# A minibinder for a MarR-type helix-turn-helix protein from Paracoccaceae

The target is an HTH marR-type domain-containing protein from Paracoccaceae.

Target sequence: MNAIDYMDERPPPKMEERLLLIGSGNRKLRYSEIITYRVAQLHTRFNAQSTRILQTVSDISLSQWRILTVVNSSNDVTHTKISSISRIDKGQISRAVKSLIKDGYLETEDDLDDHRKSYLRLTPQASELLAKTLPLMQKRHDVLTDSLSDDQRTVLFEAFDTLDNLTELTEFT

Starting binder sequence: MMVDEFYLKANDRGARILDERELSEDDDEELHELVMDSFFAMQAQAPESEIRAAAKKLLEFIAKL

Computed backbone of the complex, before any changes:
Amino acid sequence: MNAIDYMDERPPPKMEERLLLIGSGNRKLRYSEIITYRVAQLHTRFNAQSTRILQTVSDISLSQWRILTVVNSSNDVTHTKISSISRIDKGQISRAVKSLIKDGYLETEDDLDDHRKSYLRLTPQASELLAKTLPLMQKRHDVLTDSLSDDQRTVLFEAFDTLDNLTELTEFT
Amino acid sequence: MMVDEFYLKANDRGARILDERELSEDDDEELHELVMDSFFAMQAQAPESEIRAAAKKLLEFIAKL
């Protein structure tokens, strides 16, 4: 029940100018030049793409697919482990896991030594789904990586590191 | 069309118009507000119907330009 990190504080309508990043002079800031806007839109585009890829061979959501991949790649998977690895909200994970069990993709298995522990495992149906979807997602990753030159990847990741370091600041003077 | 794709179609068009065209002050302000409204709904993970409504308003305004 922790407070959601707060994106609910929208600026008042008359304060749009406070959202603009001012470069040199008094020019109007273009959307294509706003780093945080560009990152958010690219993230949305990647998620939309992943969903389209999944839908060529399945009806599951991207969140469900991510949970299945965690269960596939890890031992002794619990709801808590999924939460820690996936960074998905714990309530959302609980609902997605229930749906995956209902639809025959996941099963629970009780620990023989500790009856309070319950583990998740893939069913054969989920293994078959992952056998179809994992190669598609790998190919997408390979194409994204190979479409950038070595120089582009170097500059991109240096920029990501710079921006990551800046996110530690609260005040900018 | 999936909500993400509908949102992207509308928001990308609105942002591009704002970046590339000179509009009247009133049209510029209203288009900017509609772009930002849809963007914040998407970032906040609002219900899909709310995201679709914001994107639809944006496309309807664009159609009048």
């Amino acid at each position: 029940m922790n407070a959601i990190d707060y994106m609910d504080e929208r600026p008042p309508p008359k304060m749009e100018e406070r959202l603009l990043l001012i470069g040199s002079g008094n020019r109007k800031l273009r959307y294509s030049e706003i780093i945080t806007y560009r990152v958010a839109q690219l993230h949305t585009r990647f998620n939309a793409q992943s969903t389209r890829i999944l839908q060529t061979v399945s009806d599951i959501s991207l969140s469900q697919w991510r949970i299945l991949t965690v269960v596939n790649s890890s031992n002794d998977v619990t709801h808590t482990k999924i939460s820690s690895i996936s960074r998905i909200d714990k309530g959302q994970i609980s609902r997605a896991v229930k749906s995956l069990i209902k639809d025959g993709y996941l099963e629970t298995e009780d620990d023989l030594d500790d009856h309070r522990k319950s583990y998740l495992r893939l069913t054969p149906q989920a293994s078959e789904l992952l056998a179809k979807t994992l190669p598609l997602m790998q190919k997408r990753h390979d194409v994204l990586t190979d479409s950038l030159s070595d120089d582009q990847r170097t500059v991109l990741f240096e920029a990501f590191d710079t921006l990551d370091n800046l996110t530690e600041l609260t005040e900018f003077t | 069309m999936m909500v993400d794709e509908f949102y992207l179609k509308a928001n990308d068009r609105g942002a591009r118009i704002l970046d590339e065209r000179e509009l009247s002050e009133d049209d510029d302000e209203e288009l900017h507000e509609l772009v930002m409204d849809s963007f914040f709904a998407m970032q906040a993970q609002a219900p899909e119907s709310e995201i679709r409504a914001a994107a639809k308003k944006l496309l309807e305004f664009i159609a009048k330009l």

All structures and mutational effects here are computed predictions, and none has been measured.

## The first helix and its leading loop

The first design combines L8A, D19N and F40Y. The binder's Leu8 rests on the target's Thr44 and Arg45, Asp19 lies against Arg30 and Tyr31 while hydrogen bonding to the backbone of Tyr31 and Ser32, and Phe40 has no steady partner. Against the starting sequence, this design likely loses heavily on binding. No reliable pose emerges, though lost bulk at position 8 and lost charge at 19 are plausible causes.

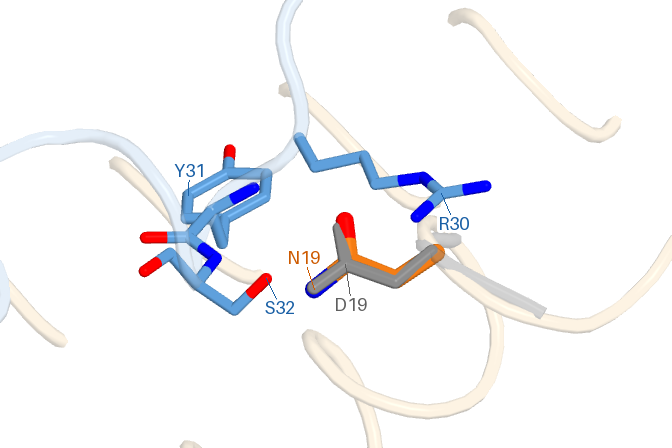
D19N, overlaid on the earlier pose near Arg30, Tyr31 and Ser32, with the old side chain gray, the new one orange and target residues blue. These views use one predicted model apiece and draw its polar contacts as dashes; the text counts only contacts that most of the models share.

The parent sequence, meaning the best so far, next receives M2F, D4S and E33L. Loop residue Met2 touches the target's Gln55, Asp4 touches Ala48, and Glu33 has no regular contact. Predicted binding worsens. Phe2 reaches Thr51 as well as Gln55, but Ser4 only grazes Thr44 and Ala48, perhaps leaving that surface poorly covered.

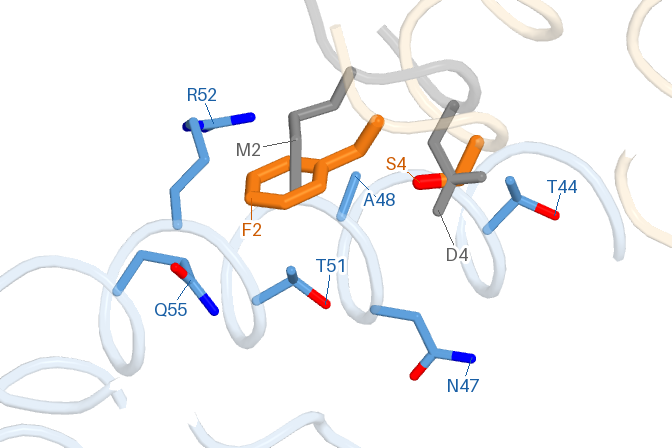
M2F and D4S, with target residues including Thr44, Ala48, Thr51 and Gln55.

M2N and D4F revisit those positions by the target's Gln55 and Ala48, joined by E20D at a helix 1 site without steady contacts. With these mutations, the complex is predicted to be more stable, and all three enter the parent sequence. Asn2 sits on Thr51, and Phe4 spreads over Thr44, Asn47 and Ala48. The pose shifts, bringing binder Arg21 to the target's Lys28 backbone and binder Met42 onto Thr44. A ring probably suits these small, uncharged side chains better than a carboxylate, although its contribution is not isolated.

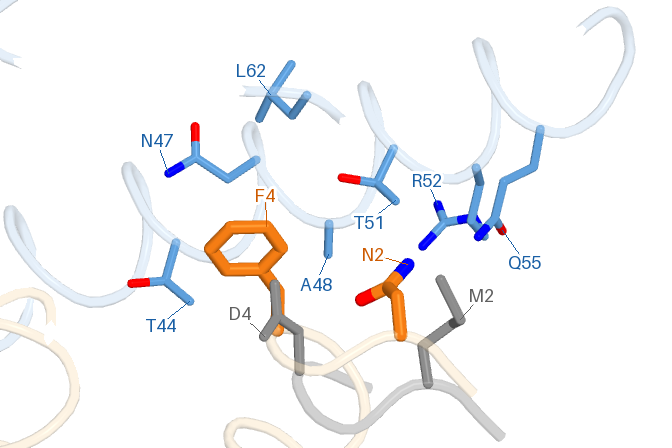
D4F and M2N, with target Thr44, Asn47, Ala48 and Thr51.

F4N replaces that ring, while L8M alters the leucine on the target's Thr44 and Arg45. The binder is expected to hold the target far less tightly. Asn4 keeps Thr44 and Ala48 but loses Asn47, and Met8 adds Gln41. The smaller, polar asparagine may bury too little, or flexible methionine may fit less snugly.

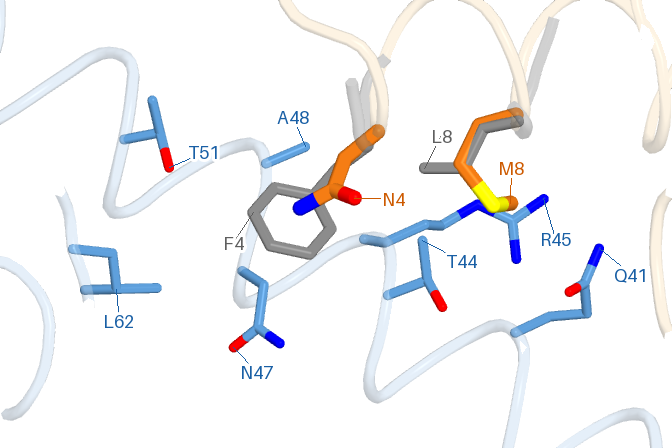
F4N and L8M, with target Gln41, Thr44, Arg45, Asn47 and Ala48.

## Helix 2 and its neighbors across the interface

In helix 2, H32Q removes a histidine hydrogen bonded to the target's Tyr31, and F40K replaces a phenylalanine without a steady partner. The predicted verdict is an improved binder, and both mutations are kept. Gln32 only brushes Tyr31 and Lys40 finds no partner, so the gain may come from an accompanying shift in pose. Binder Ala15 now meets Tyr37, Asp20 pairs with Arg30, and Leu18's backbone bonds to Lys28, while the Arg21 bond and Met36's contact with Tyr31 disappear.

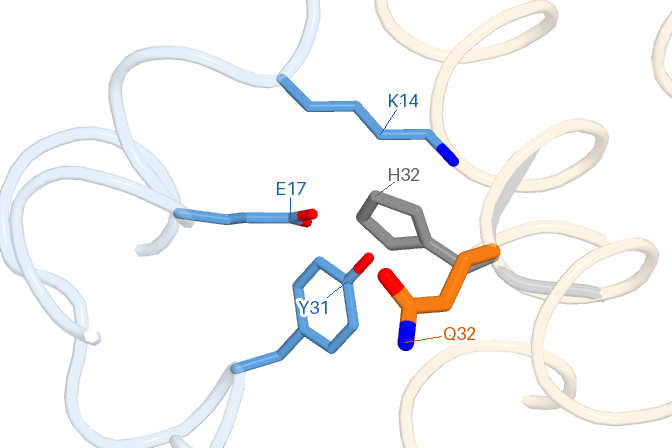
H32Q near target Lys14, Glu17 and Tyr31, with the old binder overlaid on the new pose.

N2D and F39E each introduce an acid. Binder Asn2 touches Thr51 and hydrogen bonds to the Ala48 backbone, while Phe39 covers Tyr37 and Ala40. By the model's reckoning, this is a much weaker binder than the parent sequence. Asp2 loses the hydrogen bond, Glu39 retains only Tyr37, and Phe4 leaves Thr51. Aspartate cannot donate a bond as asparagine does, and glutamate probably suits the nonpolar patch poorly.

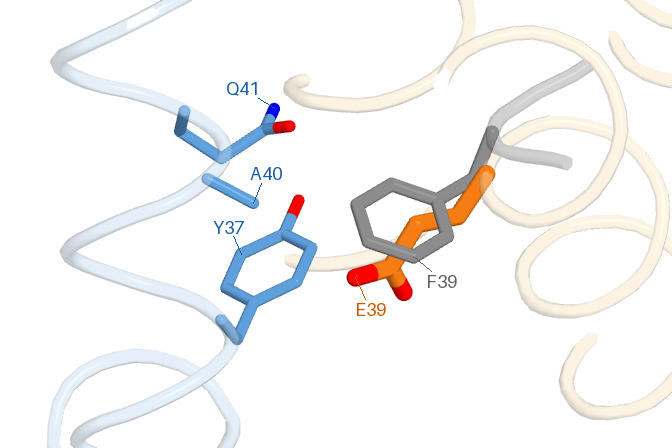
F39E, with target Tyr37, Ala40 and Gln41.

N2W, N11I and D28E change three polar contacts: Asn2's bond to the target's Ala48, Asn11's bonds to Tyr37 and Gln41, and binder Asp28's salt bridge with target Lys28. Against the parent sequence, this design likely loses by a wide margin. Its placement is too uncertain to read contacts from, but isoleucine's side chain cannot replace Asn11's hydrogen bonds.

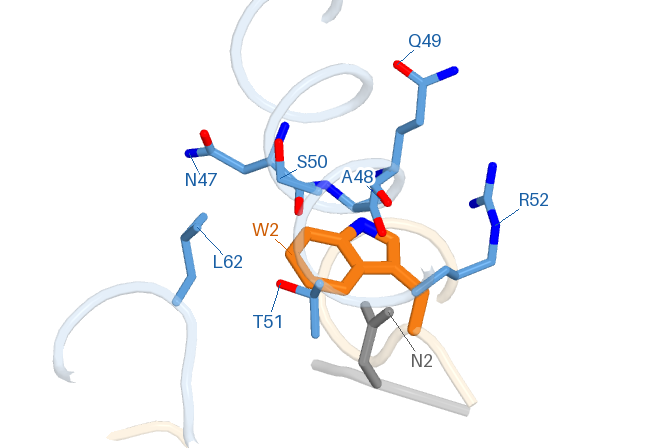
N2W, overlaid on the earlier pose near target Ala48, Thr51 and Arg52.

The next design carries L8F, Q32W and E33T. Leu8 lies on the target's Thr44 and Arg45, Gln32 skims Tyr31, and Glu33 has no stable partner. Modelled binding worsens sharply. Trp32 reaches Ile22 and Gly23, bonding to the Ile22 backbone, and Phe8 trades Thr44 for Gln41. The pose moves, and binder Phe4, Glu5 and Asp12 each lose a contact, suggesting that the added bulk displaces helix 1.

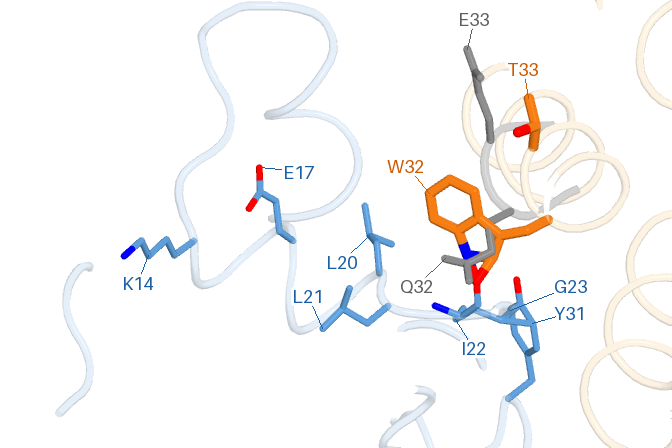
Q32W and E33T, with target residues including Ile22, Gly23 and Tyr31.

Y7E, E33D and F39S come together. Tyr7 hydrogen bonds to the target's Gln41 and leans on it and Thr44, Phe39 covers Tyr37 and Ala40, and Glu33 makes no steady contact. The complex is expected to be much less stable. No convincing pose is found, perhaps because removing both rings strips packing from both binder helices.

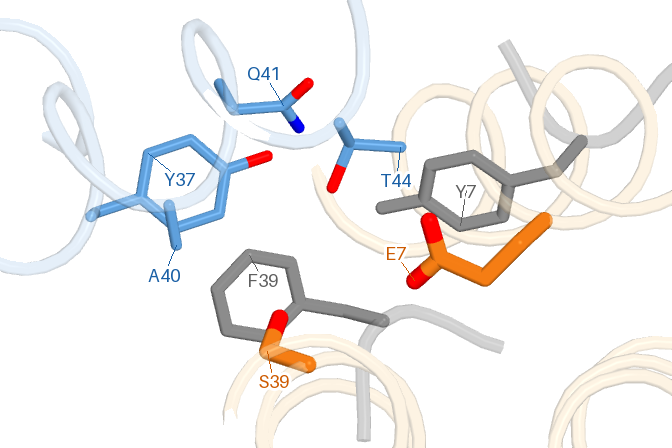
F39S and Y7E, with target Tyr37, Ala40, Gln41 and Thr44.

## Along the target helix from Gln41 to Gln55

N2Y, D12N and E33D alter the asparagine at the target's Ala48 and Thr51, the aspartate that bonds to Gln41 and pairs with Arg45, and the unengaged Glu33. This binder is predicted to bind far less tightly. Tyr2 touches Thr51, Arg52 and Gln55 but loses the backbone bond, while Asn12 keeps Gln41 and loses the salt bridge. Broader packing apparently cannot repay those polar interactions.

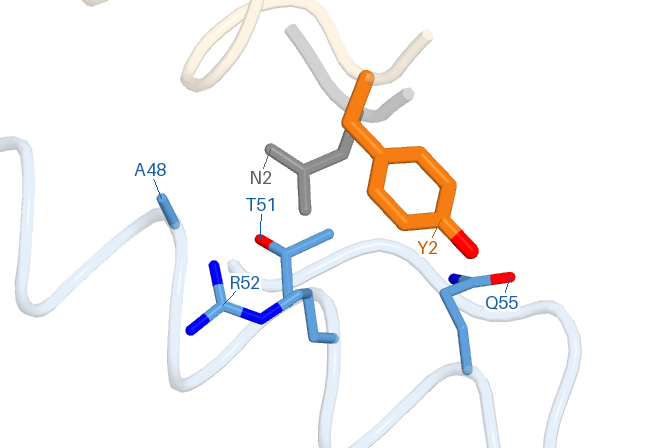
N2Y, with target Ala48, Thr51, Arg52 and Gln55.

E5Y, V35M and K40L replace the glutamate paired with the target's Arg52, the valine on Tyr31, and a lysine with no regular contact. The computed verdict is a severely impaired binder. There is no dependable pose to inspect. Tyrosine cannot form the salt bridge, but the other mutations may matter too.

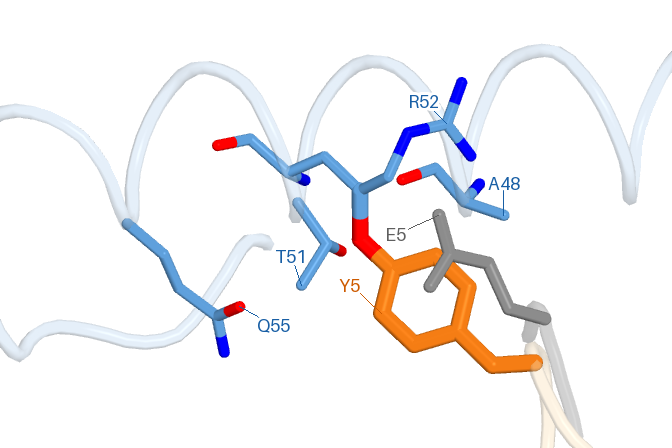
E5Y, with target Ala48, Thr51, Arg52 and Gln55.

## Around Tyr31

F6Y, Q32E and D37A involve little direct contact: binder Phe6 and Asp37 have no steady partners, and Gln32 only grazes the target's Tyr31. The model reckons this a stronger binder, and it becomes the parent sequence. The new residues are no more engaged than the old. Binder Met36 regains Tyr31, while Phe4 leaves Leu62, Glu5 packs less against Arg52, and Leu18 loses its bond to Lys28. These contacts do not explain the gain.

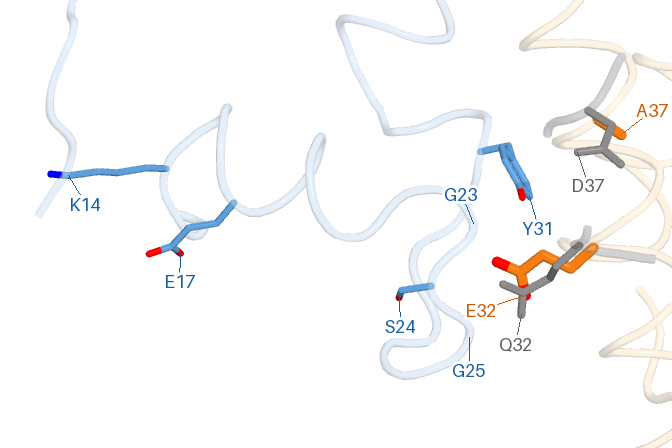
Q32E and D37A, with target residues including Lys14, Glu17 and Tyr31.

D19S shortens the aspartate nestled against the target's Arg30 and Tyr31 and bonded to the backbone from Arg30 to Ser32, while E32Q restores glutamine at the fringe of Tyr31. Against the parent sequence, the pair likely loses badly on binding. Ser19 loses the hydrogen bonds, Gln32 brushes target Leu19, and binder Ala15 leaves Tyr37. Since an earlier parent sequence accommodated Gln32, serine's short reach is the likelier cause.

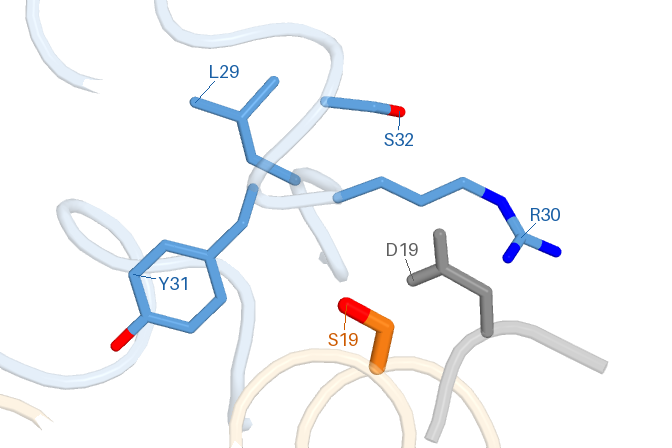
D19S, with target Leu29, Arg30, Tyr31 and Ser32.

## The Thr44 and Arg45 patch and the Arg30 loop

N2Y, L8N and D28E change the residues meeting the target's Ala48 and Thr51, Thr44 and Arg45, and Lys28, respectively. Predicted binding falls steeply. Tyr2 bonds to Gln55 instead of Ala48, Asn8 keeps only Thr44, and Glu28 loses the salt bridge despite retaining its charge. Binder Phe4 and Val35 also lose contacts, so the damage is probably distributed.

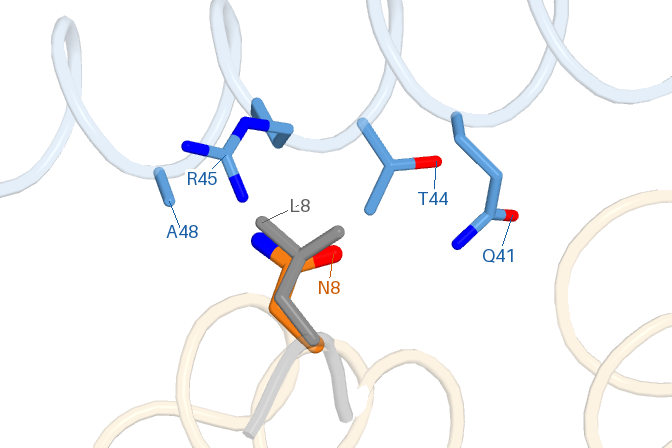
L8N, with target Gln41, Thr44, Arg45 and Ala48.

L8Q and D12E alter neighbors on helix 1, Leu8 on the target's Thr44 and Arg45, and Asp12 bonded to Gln41 and Arg45. The modelled complex is far less stable. Glu12 preserves both interactions, whereas Gln8 and binder Met42 both leave Thr44. That points toward lost nonpolar packing, though the longer acid may contribute.

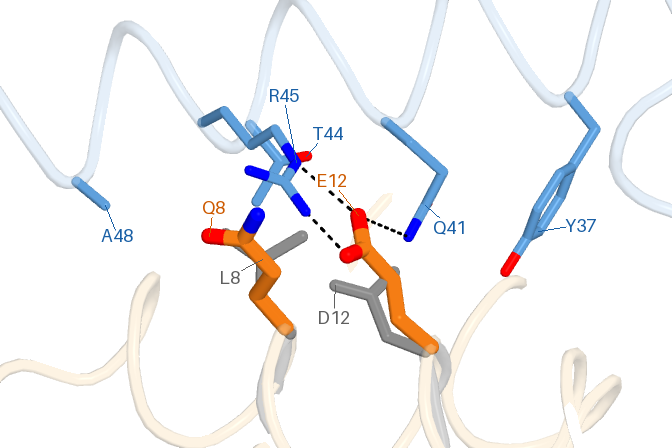
D12E and L8Q, with target residues including Gln41, Thr44 and Arg45.

L8G, E32K and F39Y change the leucine on the target's Thr44 and Arg45, the glutamate skimming Tyr31, and the ring on Tyr37 and Ala40. Much looser binding is expected. Tyr39 keeps both partners and Lys32 reaches target Leu19, but Gly8 has no steady contact, and binder Met36 and Met42 lose theirs. Glycine probably leaves a gap and weakens the helix.

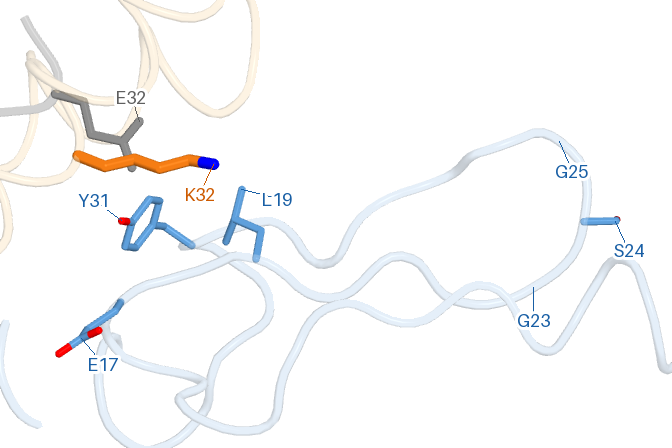
E32K, with target residues including Glu17, Leu19 and Tyr31.

Y7L and D19N replace the tyrosine on the target's Gln41 and Thr44 and the aspartate bound along Arg30 to Ser32. The predicted verdict is a greatly impaired binder, with no trustworthy pose. Leucine lacks tyrosine's hydroxyl, and asparagine may accept backbone hydrogen bonds less well than aspartate.

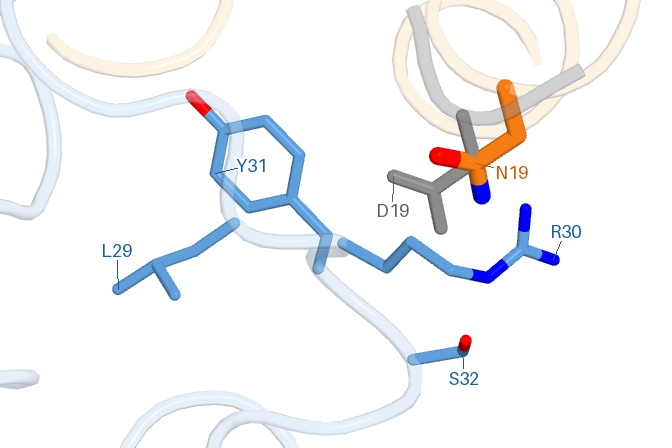
D19N, overlaid on the earlier pose near target Leu29, Arg30, Tyr31 and Ser32.

## What the target wants

The best design carries M2N, D4F, F6Y, E20D, H32E, D37A and F40K. It is predicted to bind far better than the start, with a confidently modelled interface.

Final binder sequence: MNVFEYYLKANDRGARILDDRELSEDDDEELEELVMASFKAMQAQAPESEIRAAAKKLLEFIAKL

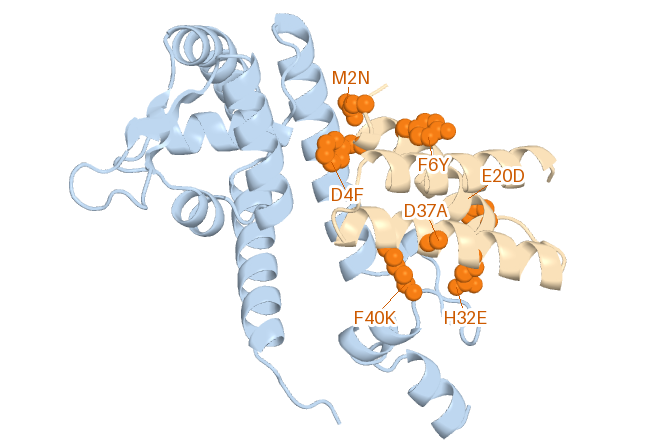
The final complex, with the target pale blue, the binder pale orange and side chains that differ from the start as orange spheres.

The predictions favor nonpolar packing along the target's helix: binder Phe4 over Thr44, Asn47, Ala48 and Thr51, Leu8 on Thr44 and Arg45, Met42 on Thr44, and a ring at 39 over Tyr37 and Ala40. Binder Ala15, Leu18, Val35 and Met36 gather around the target's Tyr31.

Around this packing they favor precise polar partners: Asn2 for the target's Ala48 backbone, Tyr7 for Gln41, Asn11 for Tyr37 and Gln41, and Asp19 for the backbone from Arg30 to Ser32. Binder Glu5, Asp12, Asp20 and Asp28 supply acids for Arg52, Arg45, Arg30 and Lys28, respectively.

They disfavor replacing Leu8 or Asp19, putting large rings at 2 or 32, placing small polar residues at 4 or 39, and neutralizing the salt-bridging acids at 5 and 12. Because every design changes several residues at once, these preferences remain inferences from combinations.